The target is a PIN domain-containing protein from Cyanophyceae.

Target sequence: MKAIFADTFYWIALINSRDTWHLRAIEVSQELSNSPLIISDGIIDELFAYSSKRGDLMRLKVSELYKIFLKDPNIQIIFYTPEIRQKGIDLYEQRPDKGYSLVDCISMVIMKEIGISEVLTNDKHFAQEGFTILFPE

Starting binder sequence: QKVIDLGADGMGLALYLLMQADDDPDADNKNISVVIVDSNGKKAKHTVLDKELIKDEDGNTIKIVKALVKTDDGEETVTYRYNLNKHTLEVL

Predicted starting complex, target first:
Amino acid sequence: MKAIFADTFYWIALINSRDTWHLRAIEVSQELSNSPLIISDGIIDELFAYSSKRGDLMRLKVSELYKIFLKDPNIQIIFYTPEIRQKGIDLYEQRPDKGYSLVDCISMVIMKEIGISEVLTNDKHFAQEGFTILFPE
Amino acid sequence: QKVIDLGADGMGLALYLLMQADDDPDADNKNISVVIVDSNGKKAKHTVLDKELIKDEDGNTIKIVKALVKTDDGEETVTYRYNLNKHTLEVL
């Protein structure tokens, strides 16, 4: 099975029933049943930031999701190293005309180094760098 | 009643139940069916029949989901009780 990078967008869409992409994310998750998923430190940090001011239930859900990430054999967490972070910063600097976040840049570096081309996101920044986004519309 | 370890076992089920844990009265979960793969690799199609989000007497957040569960061997109604604070899952 081909590995897929799972962006913060995907997890938010799954756990927040008010997200406009909620039903579509559920459908996509069913199409991917056994595909290995890759996430990073940055994705985890963004999820916790997202939930921090969205009430007790959402905070609890993200904490629980983190426990799932740690224990699900189908989910691999790539921890940042100084080398990976610096490569992400290099990409950030090389695209001064783009609005890429550092987390996106590091995600793209990880994908390139692991050799994966597909990402669970609607963010066209990934498509601009030649990756296949799985939520195009 | 069986307590399911949310670590190595039942992770797909835990994610499904987590997706159902909302306090929005307008949340639309009508007839959503999700195929969940258990720790043994067996597929089970879950359709939500009823759900409830409550607080227990200790203040824990509890998600109760009654689902129609379809497998190769047939179908049955199952009730899940997911304690989000203690990270425990029971089949009632």

All structures and outcomes described here were computed, and none was measured in an experiment.

## Round 1: L18Q

Binder L18, in helix 1, lay against target K61, E64 and L65 and made a backbone hydrogen bond to K61. Changing it to glutamine was predicted to be harmful. Q18 held no consistent contact with the target, probably because a polar amide suits the nonpolar surface of L65 and the stems of K61 and E64 poorly.

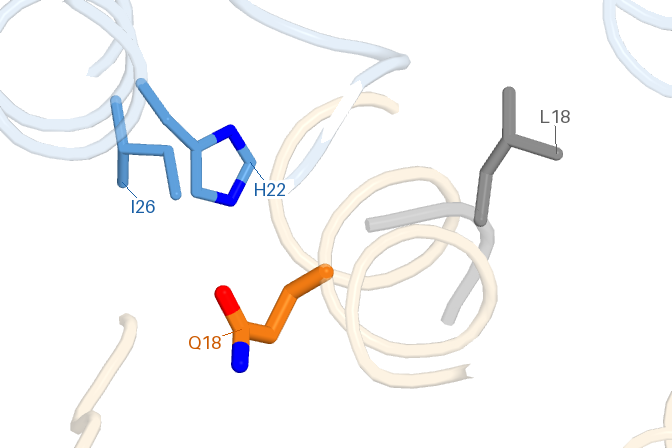
L18Q near target H22 and I26, with the earlier binder superimposed on the new pose; the old side chain is gray, the new one orange and target residues blue. The close-ups each come from a single predicted structure, whose polar contacts are dashed; the text counts only contacts that most of the models share.

## Round 2: A14L

Binder A14, also in helix 1, touched target I68. The predicted effect of leucine here was positive, and the variant became the running best. L14 kept the same partner, while binder L84 gained contact with target E64. The larger side chain plausibly covered more of the hydrophobic I68 than a methyl group could.

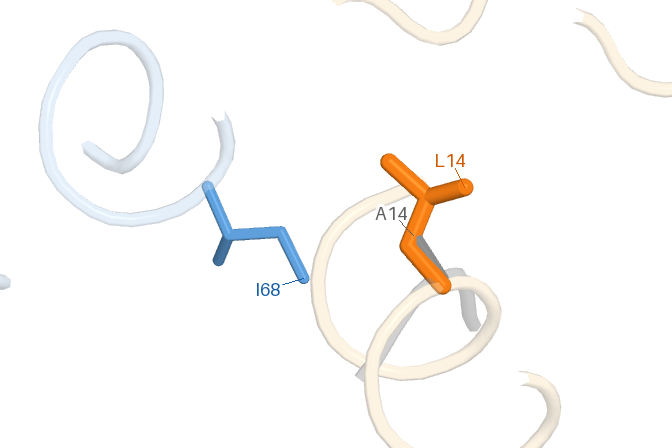
A14L beside target I68.

## Round 3: S33A

In strand 1, binder S33 formed a backbone hydrogen bond to target Q30. Alanine was predicted to be harmless but no better, and was not kept. A33 only grazed Q30, while binder D22 met target S17 and binder N29 hydrogen-bonded to target H22. These gains may have offset the lost bond.

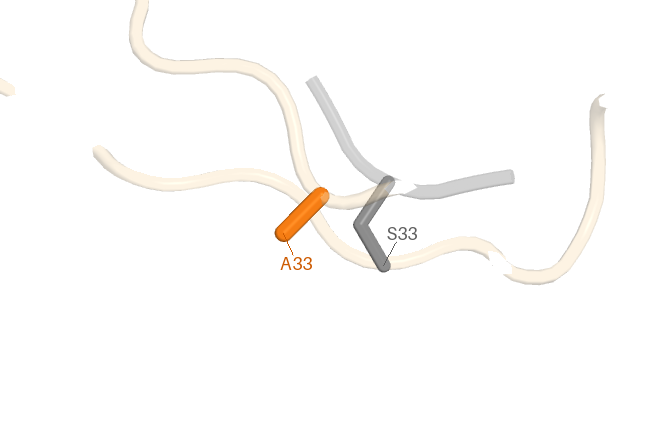
S33A, with no target residue near enough to show.

## Round 4: G7E and N85E

Two binder loop residues became glutamate: G7, which had no regular target partner, and N85, which rested on target L60. Together they were predicted to be harmful. E7 formed a salt bridge with target K71 and E85 stayed on L60; binder N29 gained contact with target H22, but binder A8 lost target P73. The salt bridge may not have repaid the loss of a flexible glycine or the placement of charge beside a leucine.

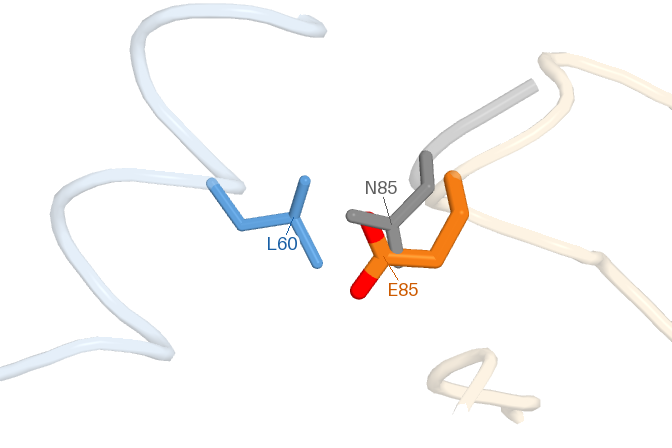
N85E beside target L60.

## Round 5: S33N and L84Q

This round altered binder S33, whose backbone bonded to target Q30, and L84, a loop residue lying against target L60 and E64. The predicted effect was strongly negative, and the binder could no longer be placed reliably on the target. Losing hydrophobic cover over L60 is a plausible cause, although S33N could also have contributed.

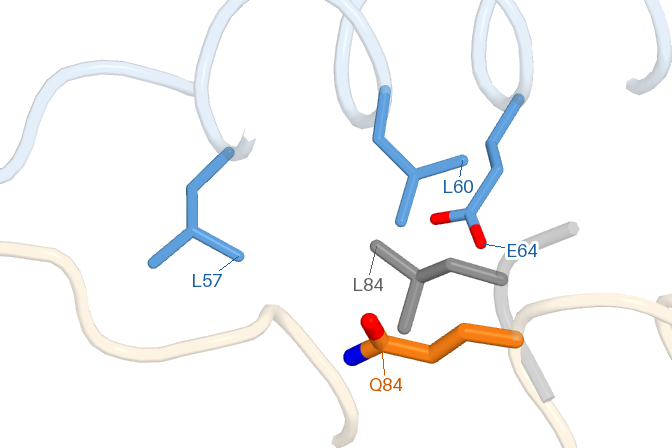
L84Q with target L57, L60 and E64.

## Round 6: L18Y and I32D

Binder L18 contacted target K61, E64 and L65, and I32, in a loop, had lain against target L23 and I26. Replacing them with tyrosine and aspartate was predicted to be very harmful. No dependable binding arrangement emerged. The ring may have fitted the leucine's site badly, or the carboxylate may have been unfavorable against two hydrophobic side chains.

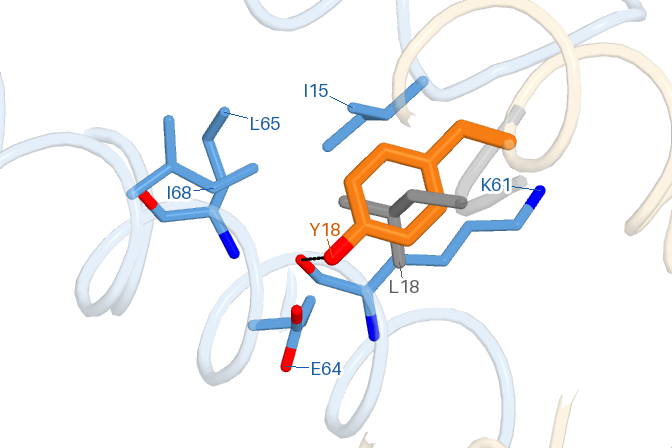
L18Y among target I15, K61, E64, L65 and I68.

## Round 7: L14N and L53M

The binder's L14, against target I68, became asparagine, and its L53, against target L57 from strand 2, became methionine. The pair had a large negative predicted effect and left the position of the binder uncertain. A polar amide facing I68 is the likelier cause, given the benefit of leucine in round 2, but neither substitution was tested alone.

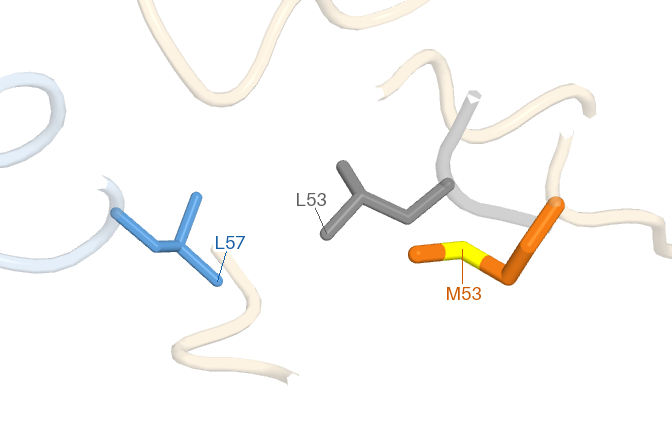
L53M near target L57, with the variant superimposed on the earlier pose.

## Round 8: D24T and H87W

Binder D24, in a loop, formed a salt bridge with target R18. Binder H87, in strand 5, hydrogen-bonded to target E64 and also touched K67. Threonine and tryptophan at these positions were predicted to be severely harmful, and no well-defined complex was obtained. Threonine removed the charge that paired with R18, and the bulky indole may have been unable to reproduce the histidine's bond.

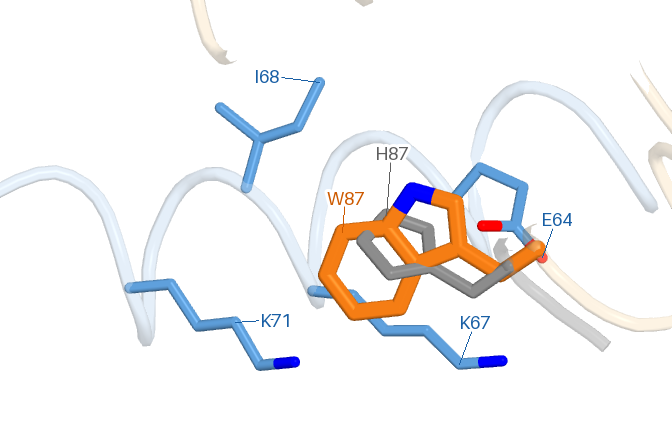
H87W with target E64, K67, I68 and K71.

## Round 9: L84E and H87Y

Both substituted binder residues touched target E64: L84 also reached target L60, while H87 supplied a hydrogen bond and touched target K67. The predicted effect was sharply negative, with no trustworthy placement of the binder. E84 could have repelled E64 while covering L60 poorly, and the longer tyrosine could have missed the hydrogen-bond geometry.

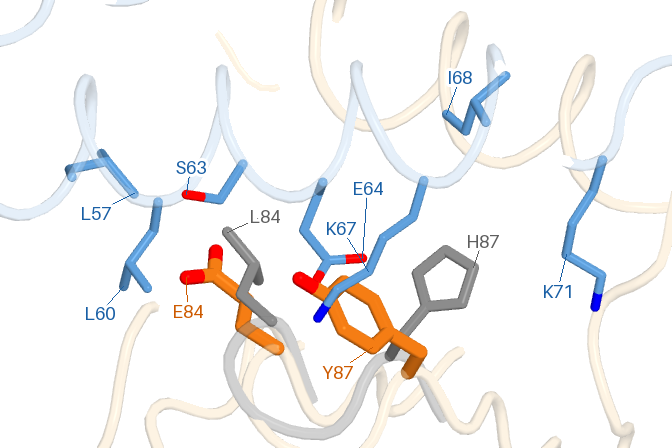
L84E and H87Y near target L60, E64 and K67, with the variant superimposed on the earlier pose.

## Round 10: L53I and L84K

Binder L53 met target L57, and binder L84 met target L60 and E64. Changing them to isoleucine and lysine was predicted to be highly harmful, and the docking was again unresolved. Although lysine could in principle pair with E64, the result was consistent with position 84 needing a nonpolar group for L60. The different branching of I53 may also have mattered.

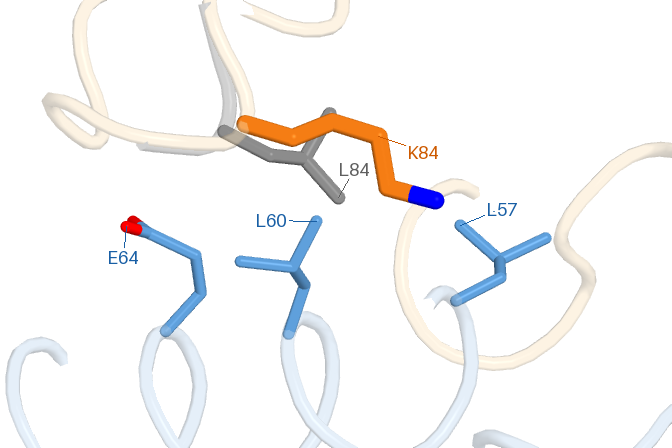
L84K near target L57, L60 and E64, with the variant superimposed on the earlier pose.

## Round 11: Q20L and K63I

Neither binder Q20, in helix 1, nor binder K63, in strand 3, had a lasting target contact. Their replacement was predicted to be helpful, and both substitutions joined A14L in the running best. L20 and I63 also made no steady contact, and binder L84 lost target L60, so the contacts did not explain the gain. Better hydrophobic packing within the binder is one possibility.

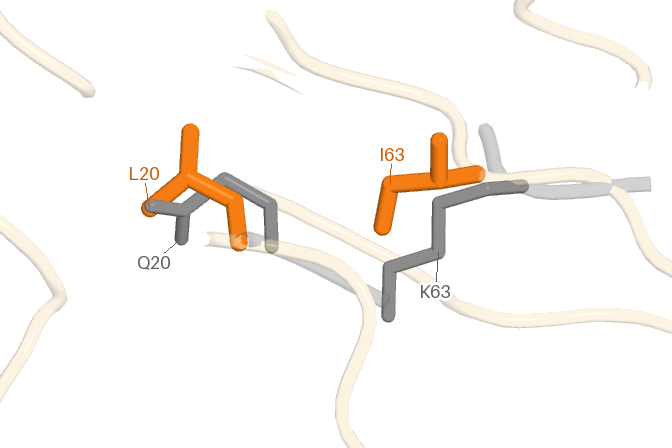
Q20L and K63I, with no target residue near enough to show.

## Round 12: M11Q

Binder M11, in helix 1, lay across target I68, K71 and D72. Glutamine was predicted to be harmless, with no advantage, and the running best stood. Q11 retained the same partners, and binder L84 regained target L60. This partly charged patch apparently accepted a long, flexible side chain whether its end was polar or not.

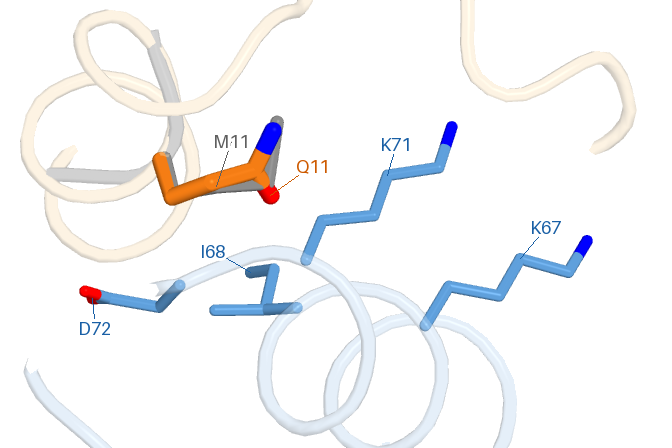
M11Q with target K67, I68, K71 and D72.

## Round 13: L18A

Binder L18, seated against target K61, E64 and L65 with a backbone bond to K61, was shortened to alanine. The predicted effect was large and negative. A18 merely brushed K61, and the backbone bond to target Q30 moved from binder V35 to S33. With round 1, this suggested that position 18 needed both bulk and hydrophobicity.

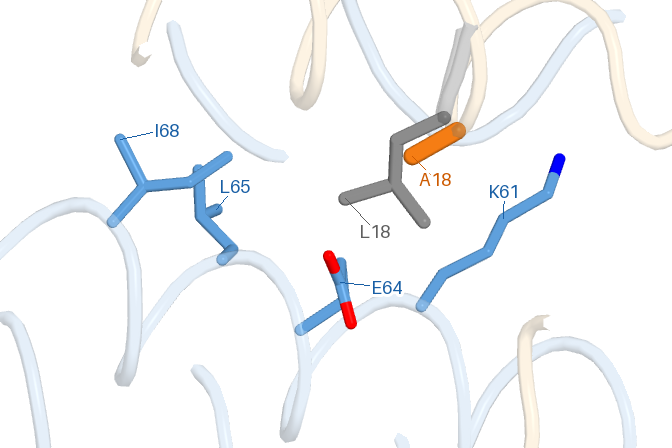
L18A with target K61, E64, L65 and I68.

## Round 14: L53W

Tryptophan replaced binder L53, which rested against target L57. It was predicted to be harmful. W53 still touched L57 and binder L84 regained target L60, so the contacts offered no clear explanation. The large ring may have been awkward to accommodate without reaching any new target residue.

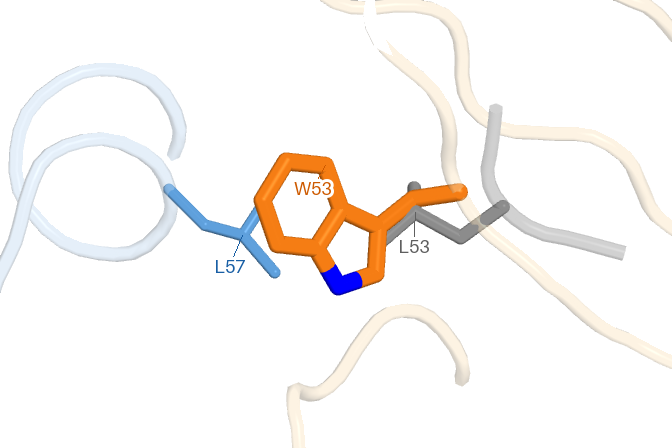
L53W beside target L57.

## Round 15: Y16M and I63F

Binder Y16, in helix 1, and I63, in strand 3, both lacked consistent target partners. Methionine and phenylalanine together had a positive predicted effect and were carried into the running best. Neither engaged the target steadily, but binder L6 gained a backbone hydrogen bond to target K71, binder L15 reached target I68, and binder L84 returned to target L60. Repacking within the binder may have presented helix 1 more favorably, though the credit could not be divided.

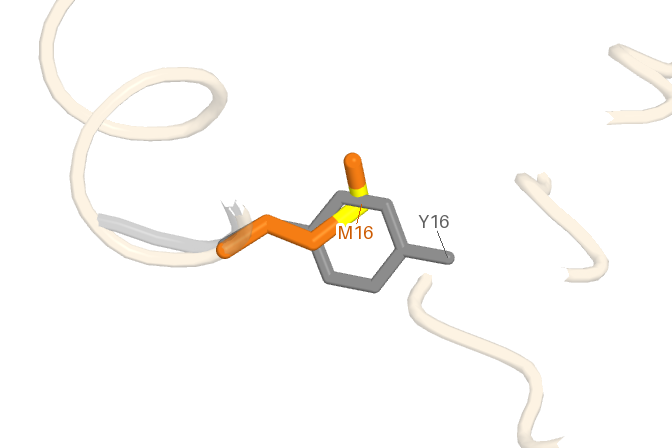
Y16M, with no target residue near enough to show.

## Round 16: M19N and N29Y

Binder M19, in helix 1, touched target L14 and made a backbone hydrogen bond to target H22; binder N29, in a loop, also hydrogen-bonded to H22. The two substitutions were predicted to be very harmful. N19 still touched target L14, but neither new residue held H22. Binder L6 lost its bond to target K71 and binder I32 left target I26, although binder L84 gained target E64. Losing the hold on H22 probably loosened this side of the interface.

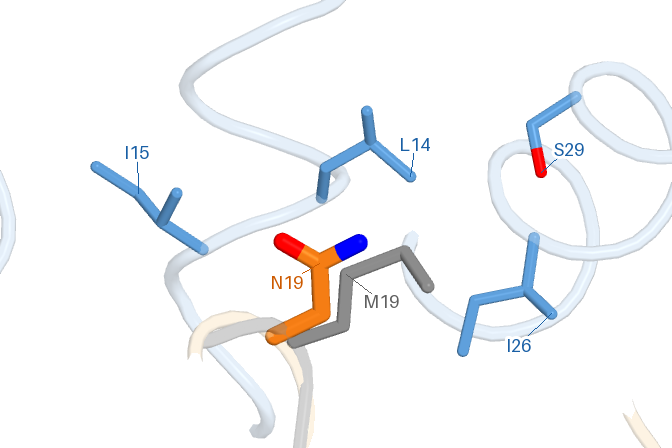
M19N with target L14, I15, I26 and S29.

## Round 17: V34Y and L84N

Binder V34, in strand 1, only skimmed target Q30, while binder L84 rested on target L60. The predicted effect of tyrosine and asparagine was heavily negative. Y34 made faint contact with target I26 and Q30, and N84 touched L60 and E64. Binder D22 and H87 gained hydrogen bonds to target S17 and K67, respectively, but the bond from binder L6 to target K71 and the contact of binder N85 with L60 disappeared. Asparagine may have covered L60 poorly despite touching it, or Y34 may have disturbed the fold.

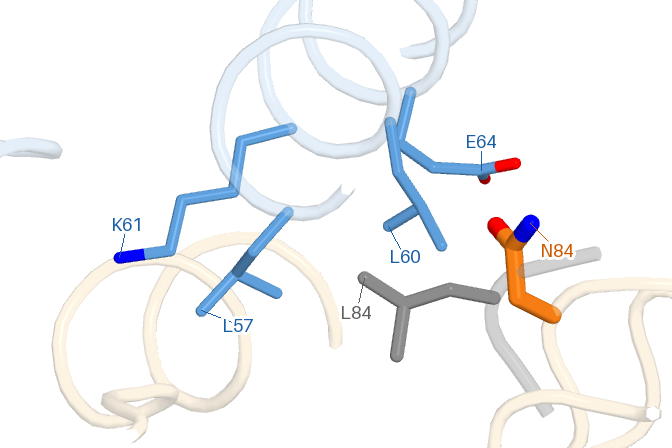
L84N with target L57, L60, K61 and E64.

## Round 18: L18F and N29D

Binder L18 sat against target K61, E64 and L65, and binder N29 hydrogen-bonded to target H22. Phenylalanine and aspartate were together predicted to be severely harmful. F18 kept the backbone bond to K61, but its side chain lay against E64 and I68, leaving L65. D29 touched H22 without the hydrogen bond. Other contacts rearranged, including loss of the bond from binder L6 to target K71. A poorly seated ring, the missing H22 bond or both could have been responsible.

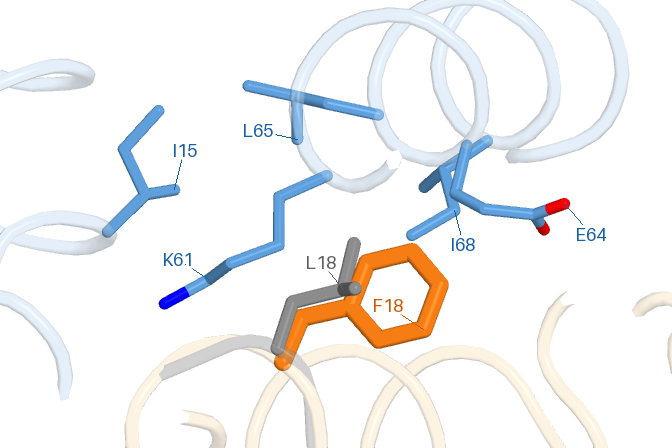
L18F among target I15, K61, E64, L65 and I68.

## Round 19: L18I and V35L

Isoleucine replaced binder L18, the partner of target K61, E64 and L65, and leucine replaced V35 in strand 1, whose backbone bonded to target Q30. The pair was predicted to be harmless, brought no gain and was not kept. I18 touched target I15, K61, E64 and I68, and the backbone bonds to K61 and Q30 both survived. A branched aliphatic side chain of the same size apparently made up for losing L65, while the bond at position 35 did not require valine.

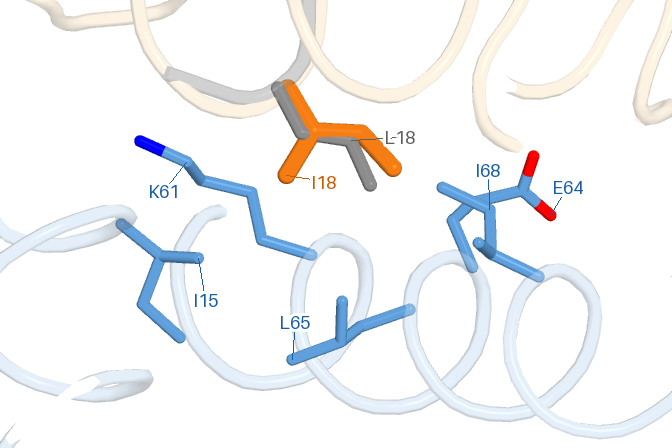
L18I among target I15, K61, E64, L65 and I68.

## The final design and the target's preferences

The best design overall came from round 15 and carried A14L, Y16M, Q20L and K63F, the last by way of isoleucine. It was predicted to be far better than the starting binder, with a confidently modelled interface.

Final binder sequence: QKVIDLGADGMGLLLMLLMLADDDPDADNKNISVVIVDSNGKKAKHTVLDKELIKDEDGNTIFIVKALVKTDDGEETVTYRYNLNKHTLEVL

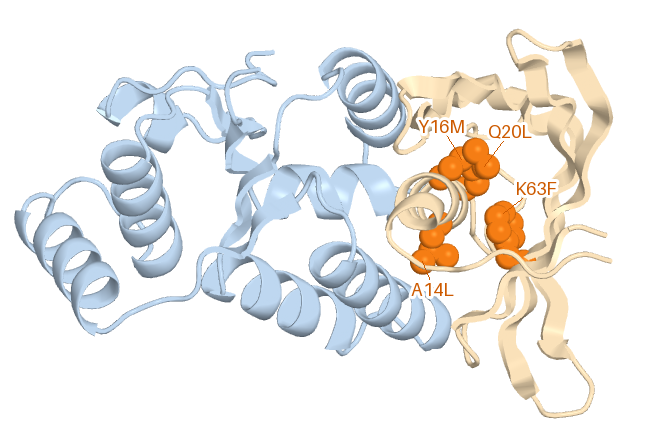
The final complex, with the target pale blue, the binder pale orange and side chains that differ from the start shown as orange spheres.

The predictions favored aliphatic side chains on binder helix 1, facing the target helix that carries K61, E64, L65 and I68. Leucine surpassed alanine at binder position 14, and L15 joined it on target I68. Position 18 favored leucine, with isoleucine tolerated in a paired substitution; glutamine and alanine were harmful alone, and aromatic rings appeared only in much poorer pairs. Position 11 accepted methionine or glutamine. Nonpolar residues at positions 16, 20 and 63 were favored as pairs, apparently through indirect effects.

Around that helix, the predictions favored keeping binder L53 against target L57, where tryptophan was harmful, and binder L84 against target L60. Every variant with a polar or charged residue at 84 fared far worse, though each carried a second substitution. Paired results likewise supported retaining binder H87 for target E64, D24 for target R18, M19 and N29 for target H22, and I32 for target I26. The changes to avoid were those that put polar groups on these hydrophobic contacts, introduced large rings at the interface or disrupted these hydrogen bonds and the R18 salt bridge.